The target is a DUF4911 domain-containing protein from Desulfuromonadales.

Target sequence: MENTFEYRYFSLPPQDIAYLRFILESYDGLCFMRTLDNRSGVIEVAWPVSQRADAQQLLAALQEEITLYEIAPPEEIPPL

Starting binder sequence: NPYENMSEREYLRLLKNLLLEKIEEKFGSELPKKEAKKQSRAVLRELAREVFEEYGLPYSEEHAEFAIMYVLQ

The predicted pose of the binder on its target:
């Protein structure tokens, strides 16, 4: 079985990165997050397509709590 | 087929736990997440491959990478 993953990119205040990671980690198996730039607050969040609705619902709820907005993929993204 | 009716989310959690167990066994570490952060990605990919092989799971590069990232999280 082969599943496709979606990768989305966000900007947020750097001080909120730890909170965001804490919340996303509590949804075991839903998605993962990595920080691309701690200083500017650029992150990558990924999920399987099958979990898109749940992942997007969680992110939408978080956008009501913290400044979190989606950005275009950065020009250079470190390999996983 | 214990995995036949498993949701993808449950399956990804299983892969993470199996990878953590594999790391614990391979390196004799009681802190496999910490041990994983010391390893190269090539080593982690090989261990992920071993998990799929040992448990007869259909290999998926994306699931392997998710499991690795989830362990490193």
């Amino acid at each position: 079985m082969e599943n496709t993953f979606e990768y989305r990119y966000f900007s947020l205040p750097p001080q909120d990165i730890a909170y965001l990671r804490f919340i996303l980690e509590s949804y075991d198996g839903l998605c993962f997050m990595r920080t691309l730039d701690n200083r500017s607050g650029v992150i990558e969040v990924a999920w399987p397509v099958s979990q898109r609705a749940d992942a997007q619902q969680l992110l939408a709820a978080l956008q009501e709590e913290i400044t979190l907005y989606e950005i275009a993929p950065p020009e250079e993204i470190p390999p996983l | 087929n214990p995995y036949e009716n498993m949701s993808e989310r449950e399956y990804l959690r299983l892969l993470k736990n199996l990878l953590l167990e594999k790391i614990e066994e391979k390196f004799g570490s009681e802190l496999p997440k910490k041990e994983a952060k010391k390893q190269s990605r090539a080593v982690l990919r090989e261990l992920a491959r071993e998990v799929f092989e040992e448990y007869g799971l259909p290999y998926s590069e994306e699931h392997a990478e998710f499991a690795i990232m989830y362990v490193l999280q």

All structures and binding effects described here are model predictions, and experiments might show something different.

## Variant 1: R41K/E65A

In the starting binder, R41 lies against target L80 and hydrogen-bonds to its backbone, while E65 only grazes that leucine. With R41K/E65A, predicted affinity rises, and this variant becomes the current lead. K41 makes no lasting contact, but A65 settles against target L80. A methyl group may suit the leucine better than a carboxylate, although either mutation could be responsible.

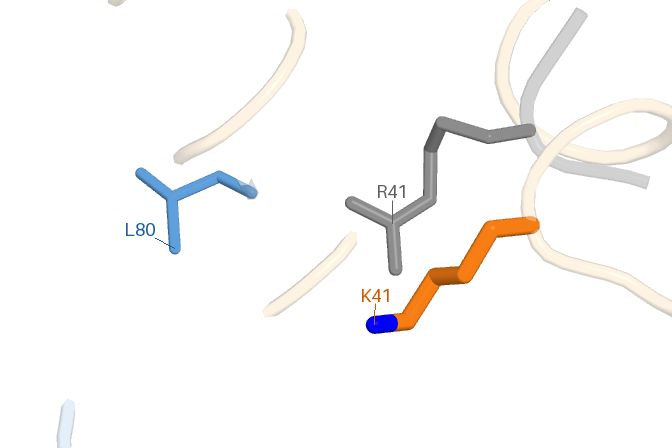
R41K near target L80, with the old side chain in gray, the new one in orange and the target in blue. In every panel, a dashed line is a polar contact in that particular model; the text goes by what most predictions agree on, which may be fewer bonds.

## Variant 2: R9D/Y11F

Binder R9 hydrogen-bonds to the backbone of target D28 and contacts G29, L30 and Q51, while binder Y11 rests on target M1. R9D/Y11F is predicted to impair binding severely. No reliable complex emerges, but an aspartate so near target D28 would plausibly be repelled.

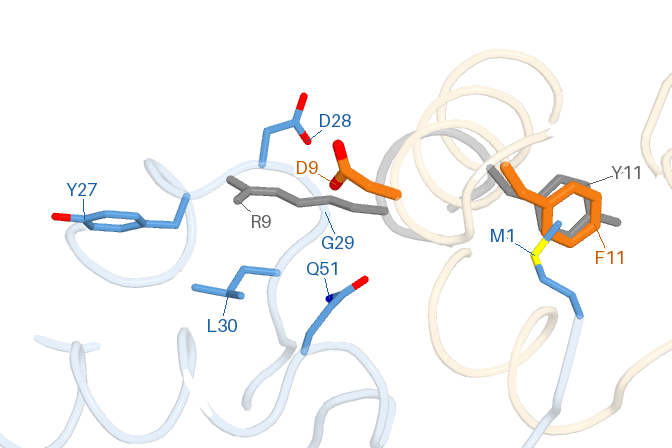
R9D/Y11F superimposed on the current lead's pose, beside target M1, D28, G29, L30 and Q51.

## Variant 3: A42E/H63M

Binder A42 has no stable partner, whereas H63 hydrogen-bonds to target N3 and leans on target F5. The modelled interface improves greatly with A42E/H63M, and both mutations are carried forward. E42 stays free, M63 lies against target N3 and F5, and binder L12 shifts from target P48 to F5 and F32. Flexible, nonpolar methionine may fit this aromatic patch better, though its effect is not isolated.

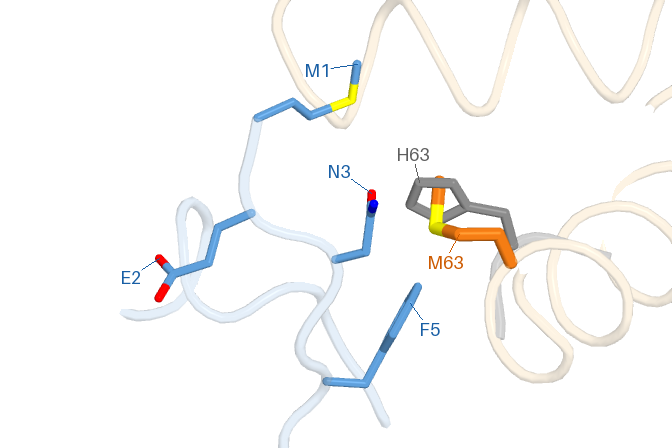
H63M beside target N3 and F5.

## Variant 4: L12N

L12N puts a polar amide in place of the leucine that contacts target F5 and F32. Predicted affinity falls sharply. The binder can no longer be placed with confidence, probably because asparagine gives up nonpolar contact and finds poor hydrogen-bonding partners in the two rings.

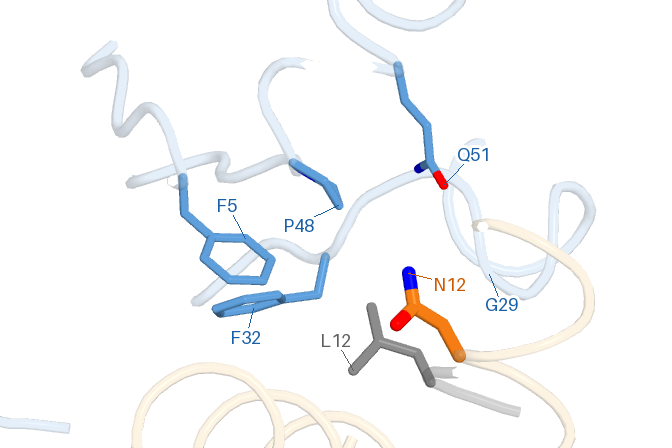
L12N among target F5, F32 and P48.

## Variant 5: L12M

L12M replaces the same leucine, next to target F5 and F32, with another hydrophobic residue. It is predicted to weaken binding greatly. M12 only brushes target F32, and binder M69 loses contact with that ring. The site therefore seems to need leucine's branched shape as well as its hydrophobicity.

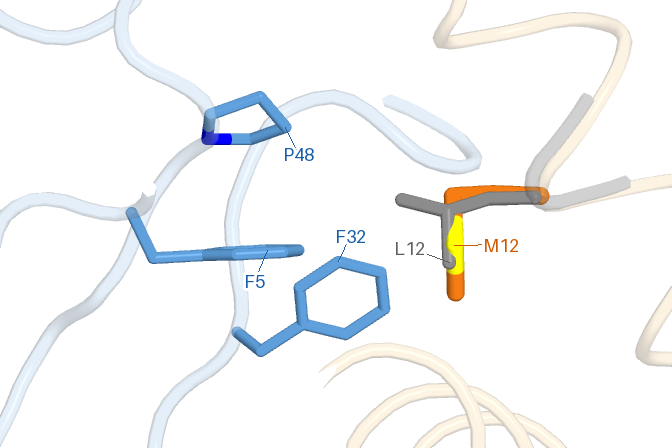
L12M with target F5, F32 and P48.

## Variant 6: R13V

Binder R13 forms a salt bridge with target D28. Under R13V, the modelled interface deteriorates markedly. Valine touches the aspartate but cannot pair with its charge, and binder Y70 loses its close packing there. Binder K16 takes up a salt bridge to target D28, apparently without making up the loss.

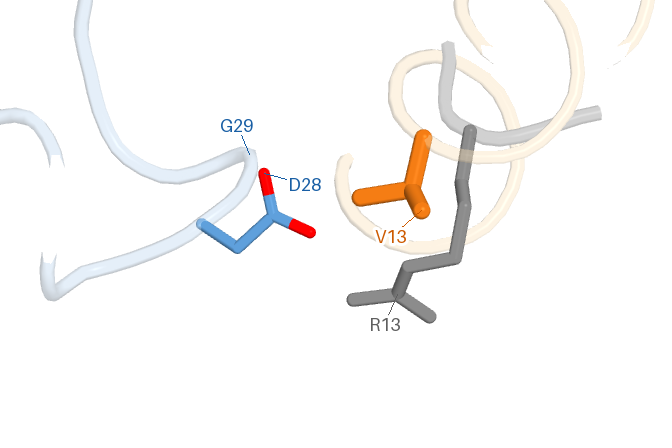
R13V facing target D28 and G29.

## Variant 7: N1I/K41I

N1I/K41I alters binder N1, which has no persistent contact, and K41, which skims target P79 and L80. Predicted affinity falls steeply. I1 remains unengaged, and binder I41 and M69 gain contact with target L80, but binder F66 loses it and L12 leaves target F5. This rearrangement may sacrifice more useful packing than it creates.

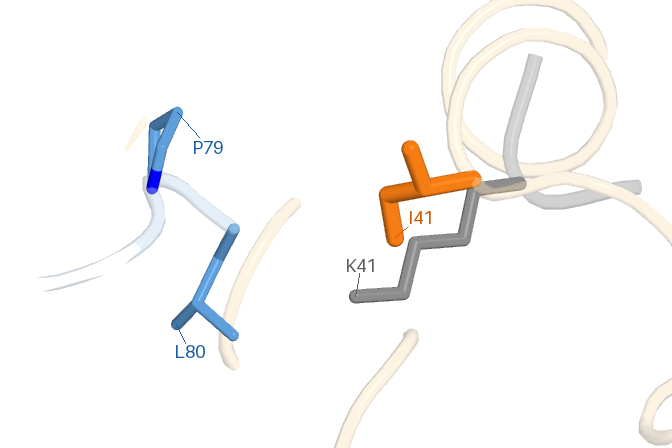
K41I next to target P79 and L80.

## Variant 8: E8W/R45W

Binder E8 contacts target M1 and P48 and hydrogen-bonds to S50, while binder R45 bonds to the backbone of target L80. E8W/R45W is predicted to impair binding. W8 lies against target T4 and P48, and W45 scarcely reaches target L80. The lost hydrogen bonds probably matter, though the cost cannot be divided between the sites.

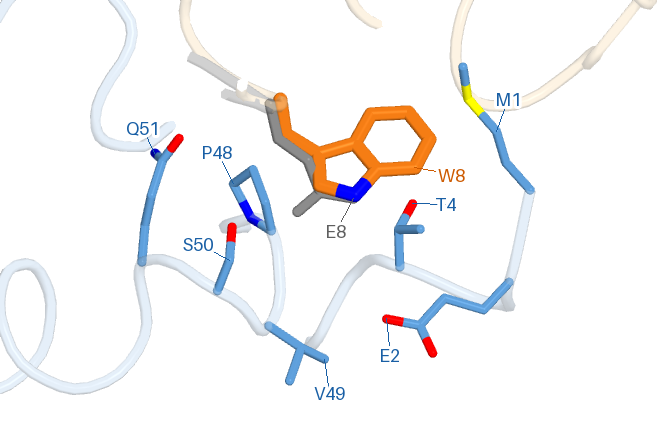
E8W near target M1, T4, P48 and S50.

## Variant 9: E4F/Y70H

Binder E4 lightly touches target M1, while Y70 hydrogen-bonds to target D28 and fits against D28, G29 and F32. The modelled interface deteriorates substantially with E4F/Y70H. F4 finds no stable partner, and H70 makes only glancing contact with target G29, C31 and F32. Histidine is probably too short to stand in for tyrosine, although E4F may contribute.

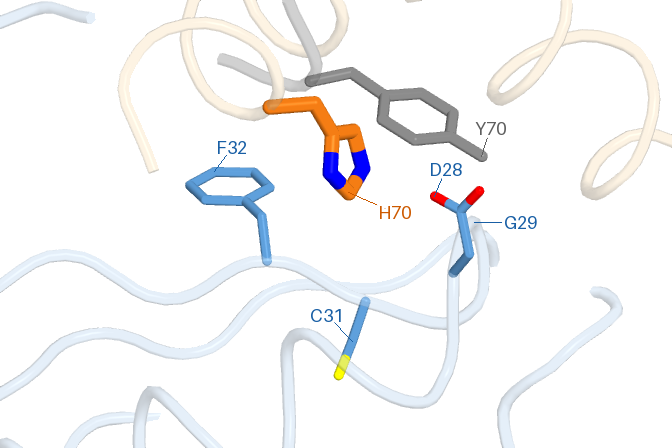
Y70H opposite target D28, G29, C31 and F32.

## Variant 10: E8D

E8D shortens the acidic side chain that contacts target M1, P48 and S50. It is predicted to strengthen binding and joins the current lead. D8 keeps those contacts and adds hydrogen bonds to the backbone of target E2 and N3, while binder M6 forms a main-chain hydrogen bond with target M1. The shorter reach appears to position the carboxylate well for holding the target's N-terminus.

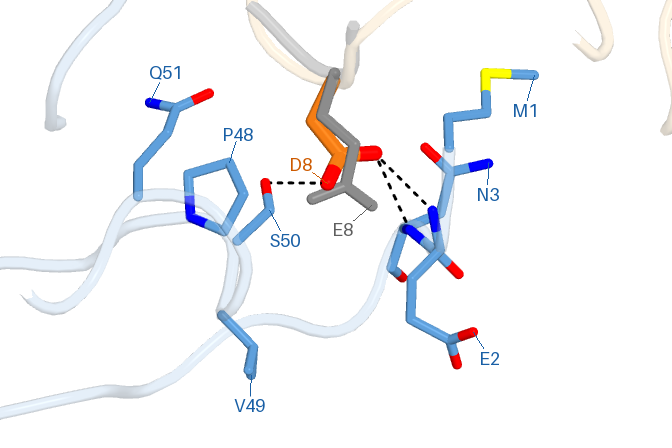
E8D with target M1, E2, N3, P48 and S50.

## Variant 11: D8E/F66Y

D8E/F66Y restores glutamate beside the target's N-terminus and adds a hydroxyl to binder F66, which sits among target F5, Y7, F32, A46 and L80. A large fall in predicted affinity follows. Y66 keeps the same neighbours, but the hydrogen bonds gained with D8 disappear. That loss probably explains part of the fall, and a hydroxyl in a nonpolar pocket may add to it.

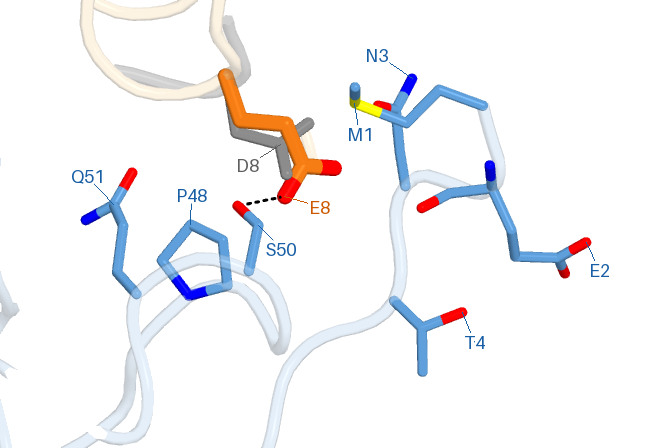
D8E beside target M1, E2, N3, P48 and S50.

## Variant 12: M6Y/F66K

Binder M6 meets target M1 through its backbone, and F66 occupies the target's aromatic pocket. M6Y/F66K is predicted to weaken binding drastically. No dependable binding mode is found. Burying a charged lysine among nonpolar residues is the likelier cause, though the mutations are tested only together.

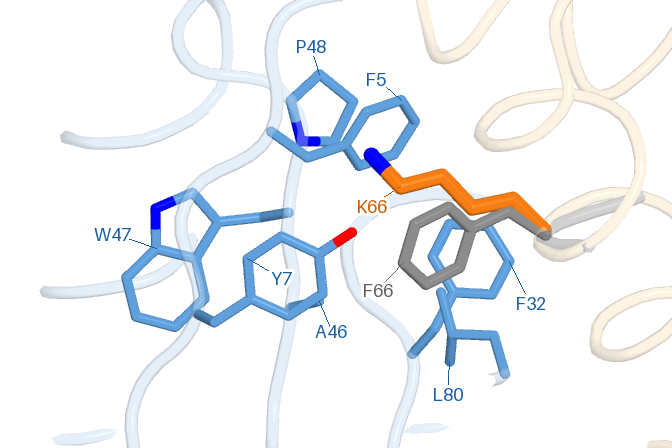
F66K overlaid on the current lead's pose, among target F5, Y7, F32, A46 and L80.

## Variant 13: M6F/D8Q

M6F/D8Q changes binder M6, bonded to the backbone of target M1, and D8, bonded to target E2, N3 and S50. The modelled interface deteriorates. F6 merely grazes target M1, and Q8 retains only contact with target P48. A longer, neutral amide seems unable to reproduce the aspartate's hydrogen bonds, though M6F may share the cost.

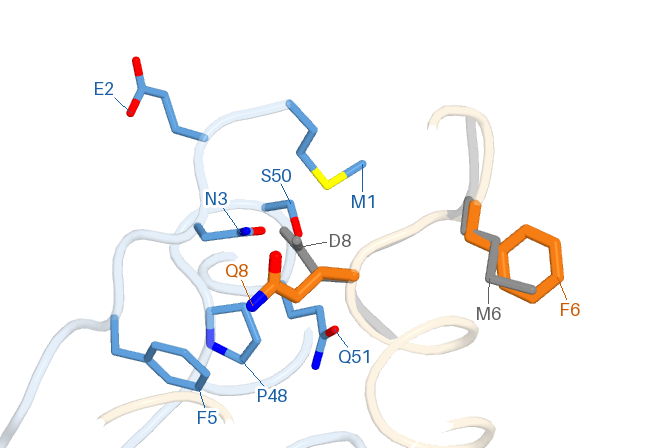
M6F/D8Q near target M1, E2, N3, P48 and S50.

## Variant 14: A65V/Q73K

Binder A65 rests on target L80, and Q73 on target E25. With A65V/Q73K, predicted affinity falls considerably. Both contacts persist, and K73 also reaches target F32 and the backbone of C31, while binder M6 and D8 lose some N-terminal contacts. The local contacts do not explain the result.

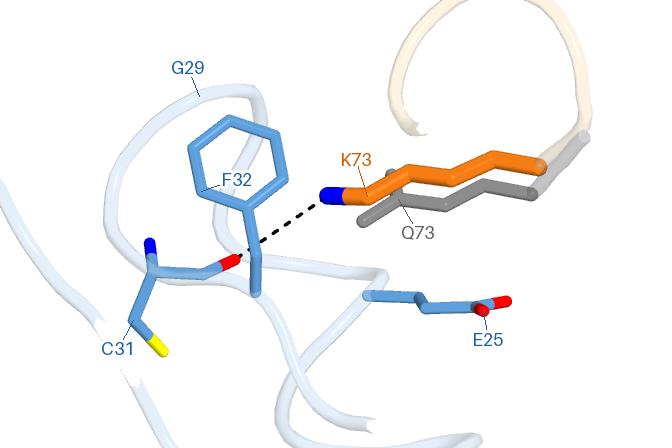
Q73K alongside target E25, G29, C31 and F32.

## Variant 15: E62Y

Binder E62 lies against target F5 and hydrogen-bonds to target Y7. E62Y is predicted to impair binding strongly. Y62 touches target E2, F5 and Y7 but lacks that hydrogen bond, and binder M6 and D8 loosen their hold on target M1 and E2. The bulky ring may disturb the N-terminus while also depriving target Y7 of a good acceptor.

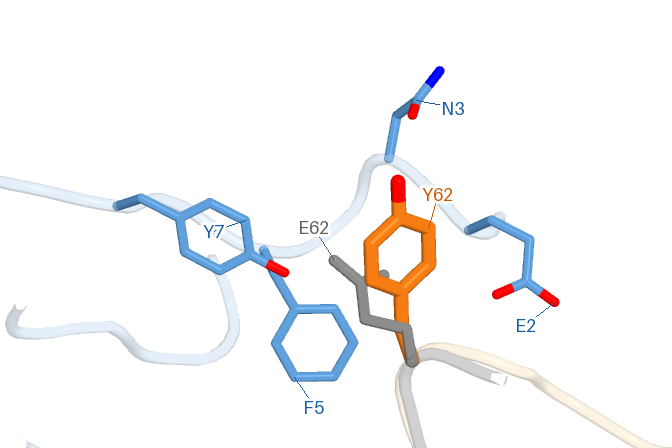
E62Y against target E2, N3, F5 and Y7.

## Variant 16: F66L/Q73H

F66L/Q73H replaces the binder's pocket-filling phenylalanine and the glutamine beside target E25. The modelled interface deteriorates severely. H73 still meets target E25, but L66 keeps only target F5, losing Y7, F32, A46 and L80. An underfilled pocket is the probable reason, although Q73H cannot be excluded.

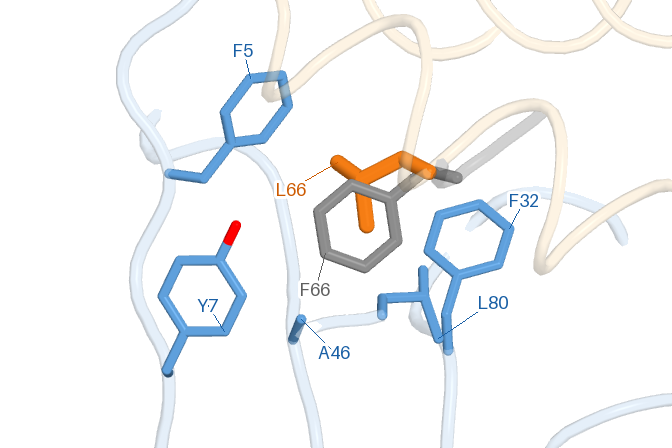
F66L surrounded by target F5, Y7, F32, A46 and L80.

## Variant 17: M6W

M6W enlarges the binder loop residue whose backbone hydrogen-bonds to target M1. Predicted affinity is essentially unchanged, and the current lead keeps methionine. W6 makes the same bond, suggesting that this position contributes mainly through its main chain.

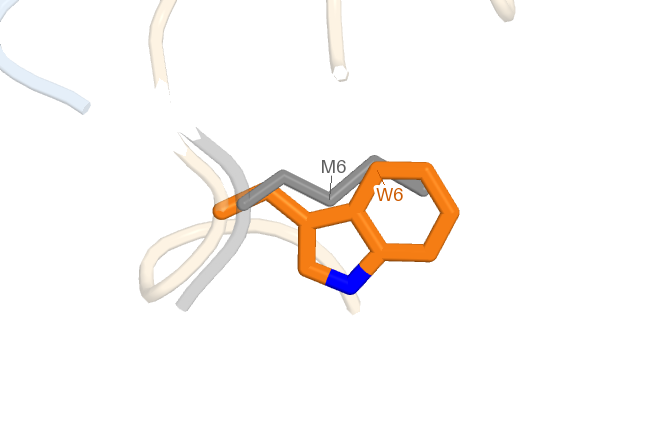
M6W, with no target residue near enough to be drawn.

## Variant 18: M69A

Binder M69 extends across target F32 and R34. Trimming it with M69A is predicted to weaken binding substantially. A69 still touches target F32 but not R34, and some hydrogen bonds to the target's N-terminus also vanish. Methionine's length seems necessary to cover this surface.

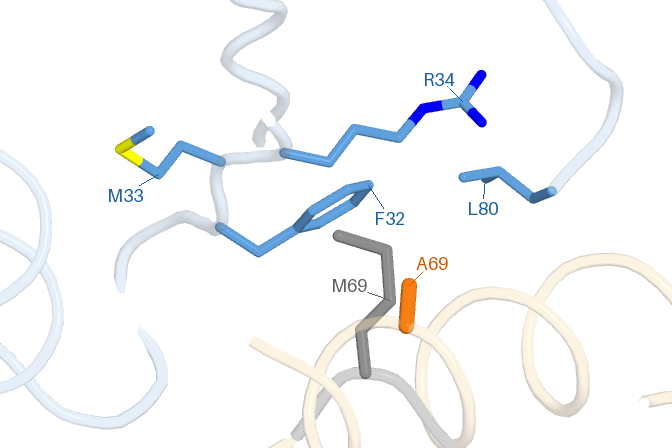
M69A near target F32, M33, R34 and L80.

## The final design and the target's preferences

The best design is variant 10, which carries E8D/R41K/A42E/H63M/E65A. Its interface is modelled with confidence, and it is predicted to bind far better than the starting design.

Final binder sequence: NPYENMSDREYLRLLKNLLLEKIEEKFGSELPKKEAKKQSKEVLRELAREVFEEYGLPYSEEMAAFAIMYVLQ

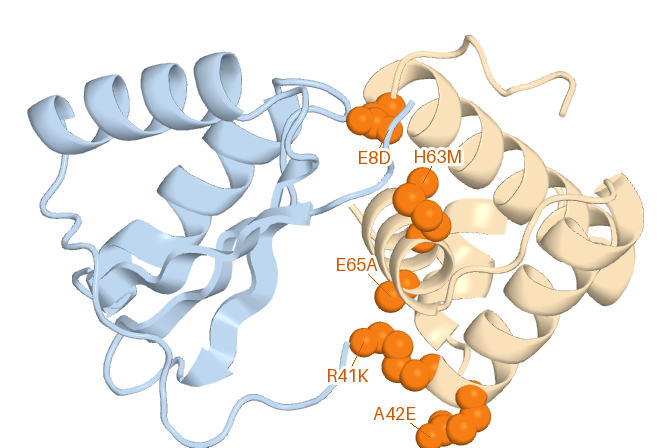
The final complex, with the target in pale blue, the binder in pale orange and side chains that differ from the start as orange spheres.

The predictions favor a closely fitted hydrophobic core over target F5 and F32. On the binder, this means a branched leucine at 12, a phenylalanine filling the pocket at 66 and a long nonpolar side chain at 69. Methionine at 63 and a small alanine at 65 also appear suitable, though each arrives with a second mutation.

Around the core, the predictions favor polar groups of matching length and charge. Binder R9, R13 and Y70 engage target D28, E62 bonds to target Y7, R45 reaches the backbone of target L80, and the short D8 holds the target's N-terminal backbone and S50. Binder position 6 tolerates tryptophan without benefit. The changes to avoid are polar or charged groups in the core, reshaped or shortened core side chains, loss of positive charge near target D28, and bulky aromatics in place of the hydrogen-bonding side chains at the rim.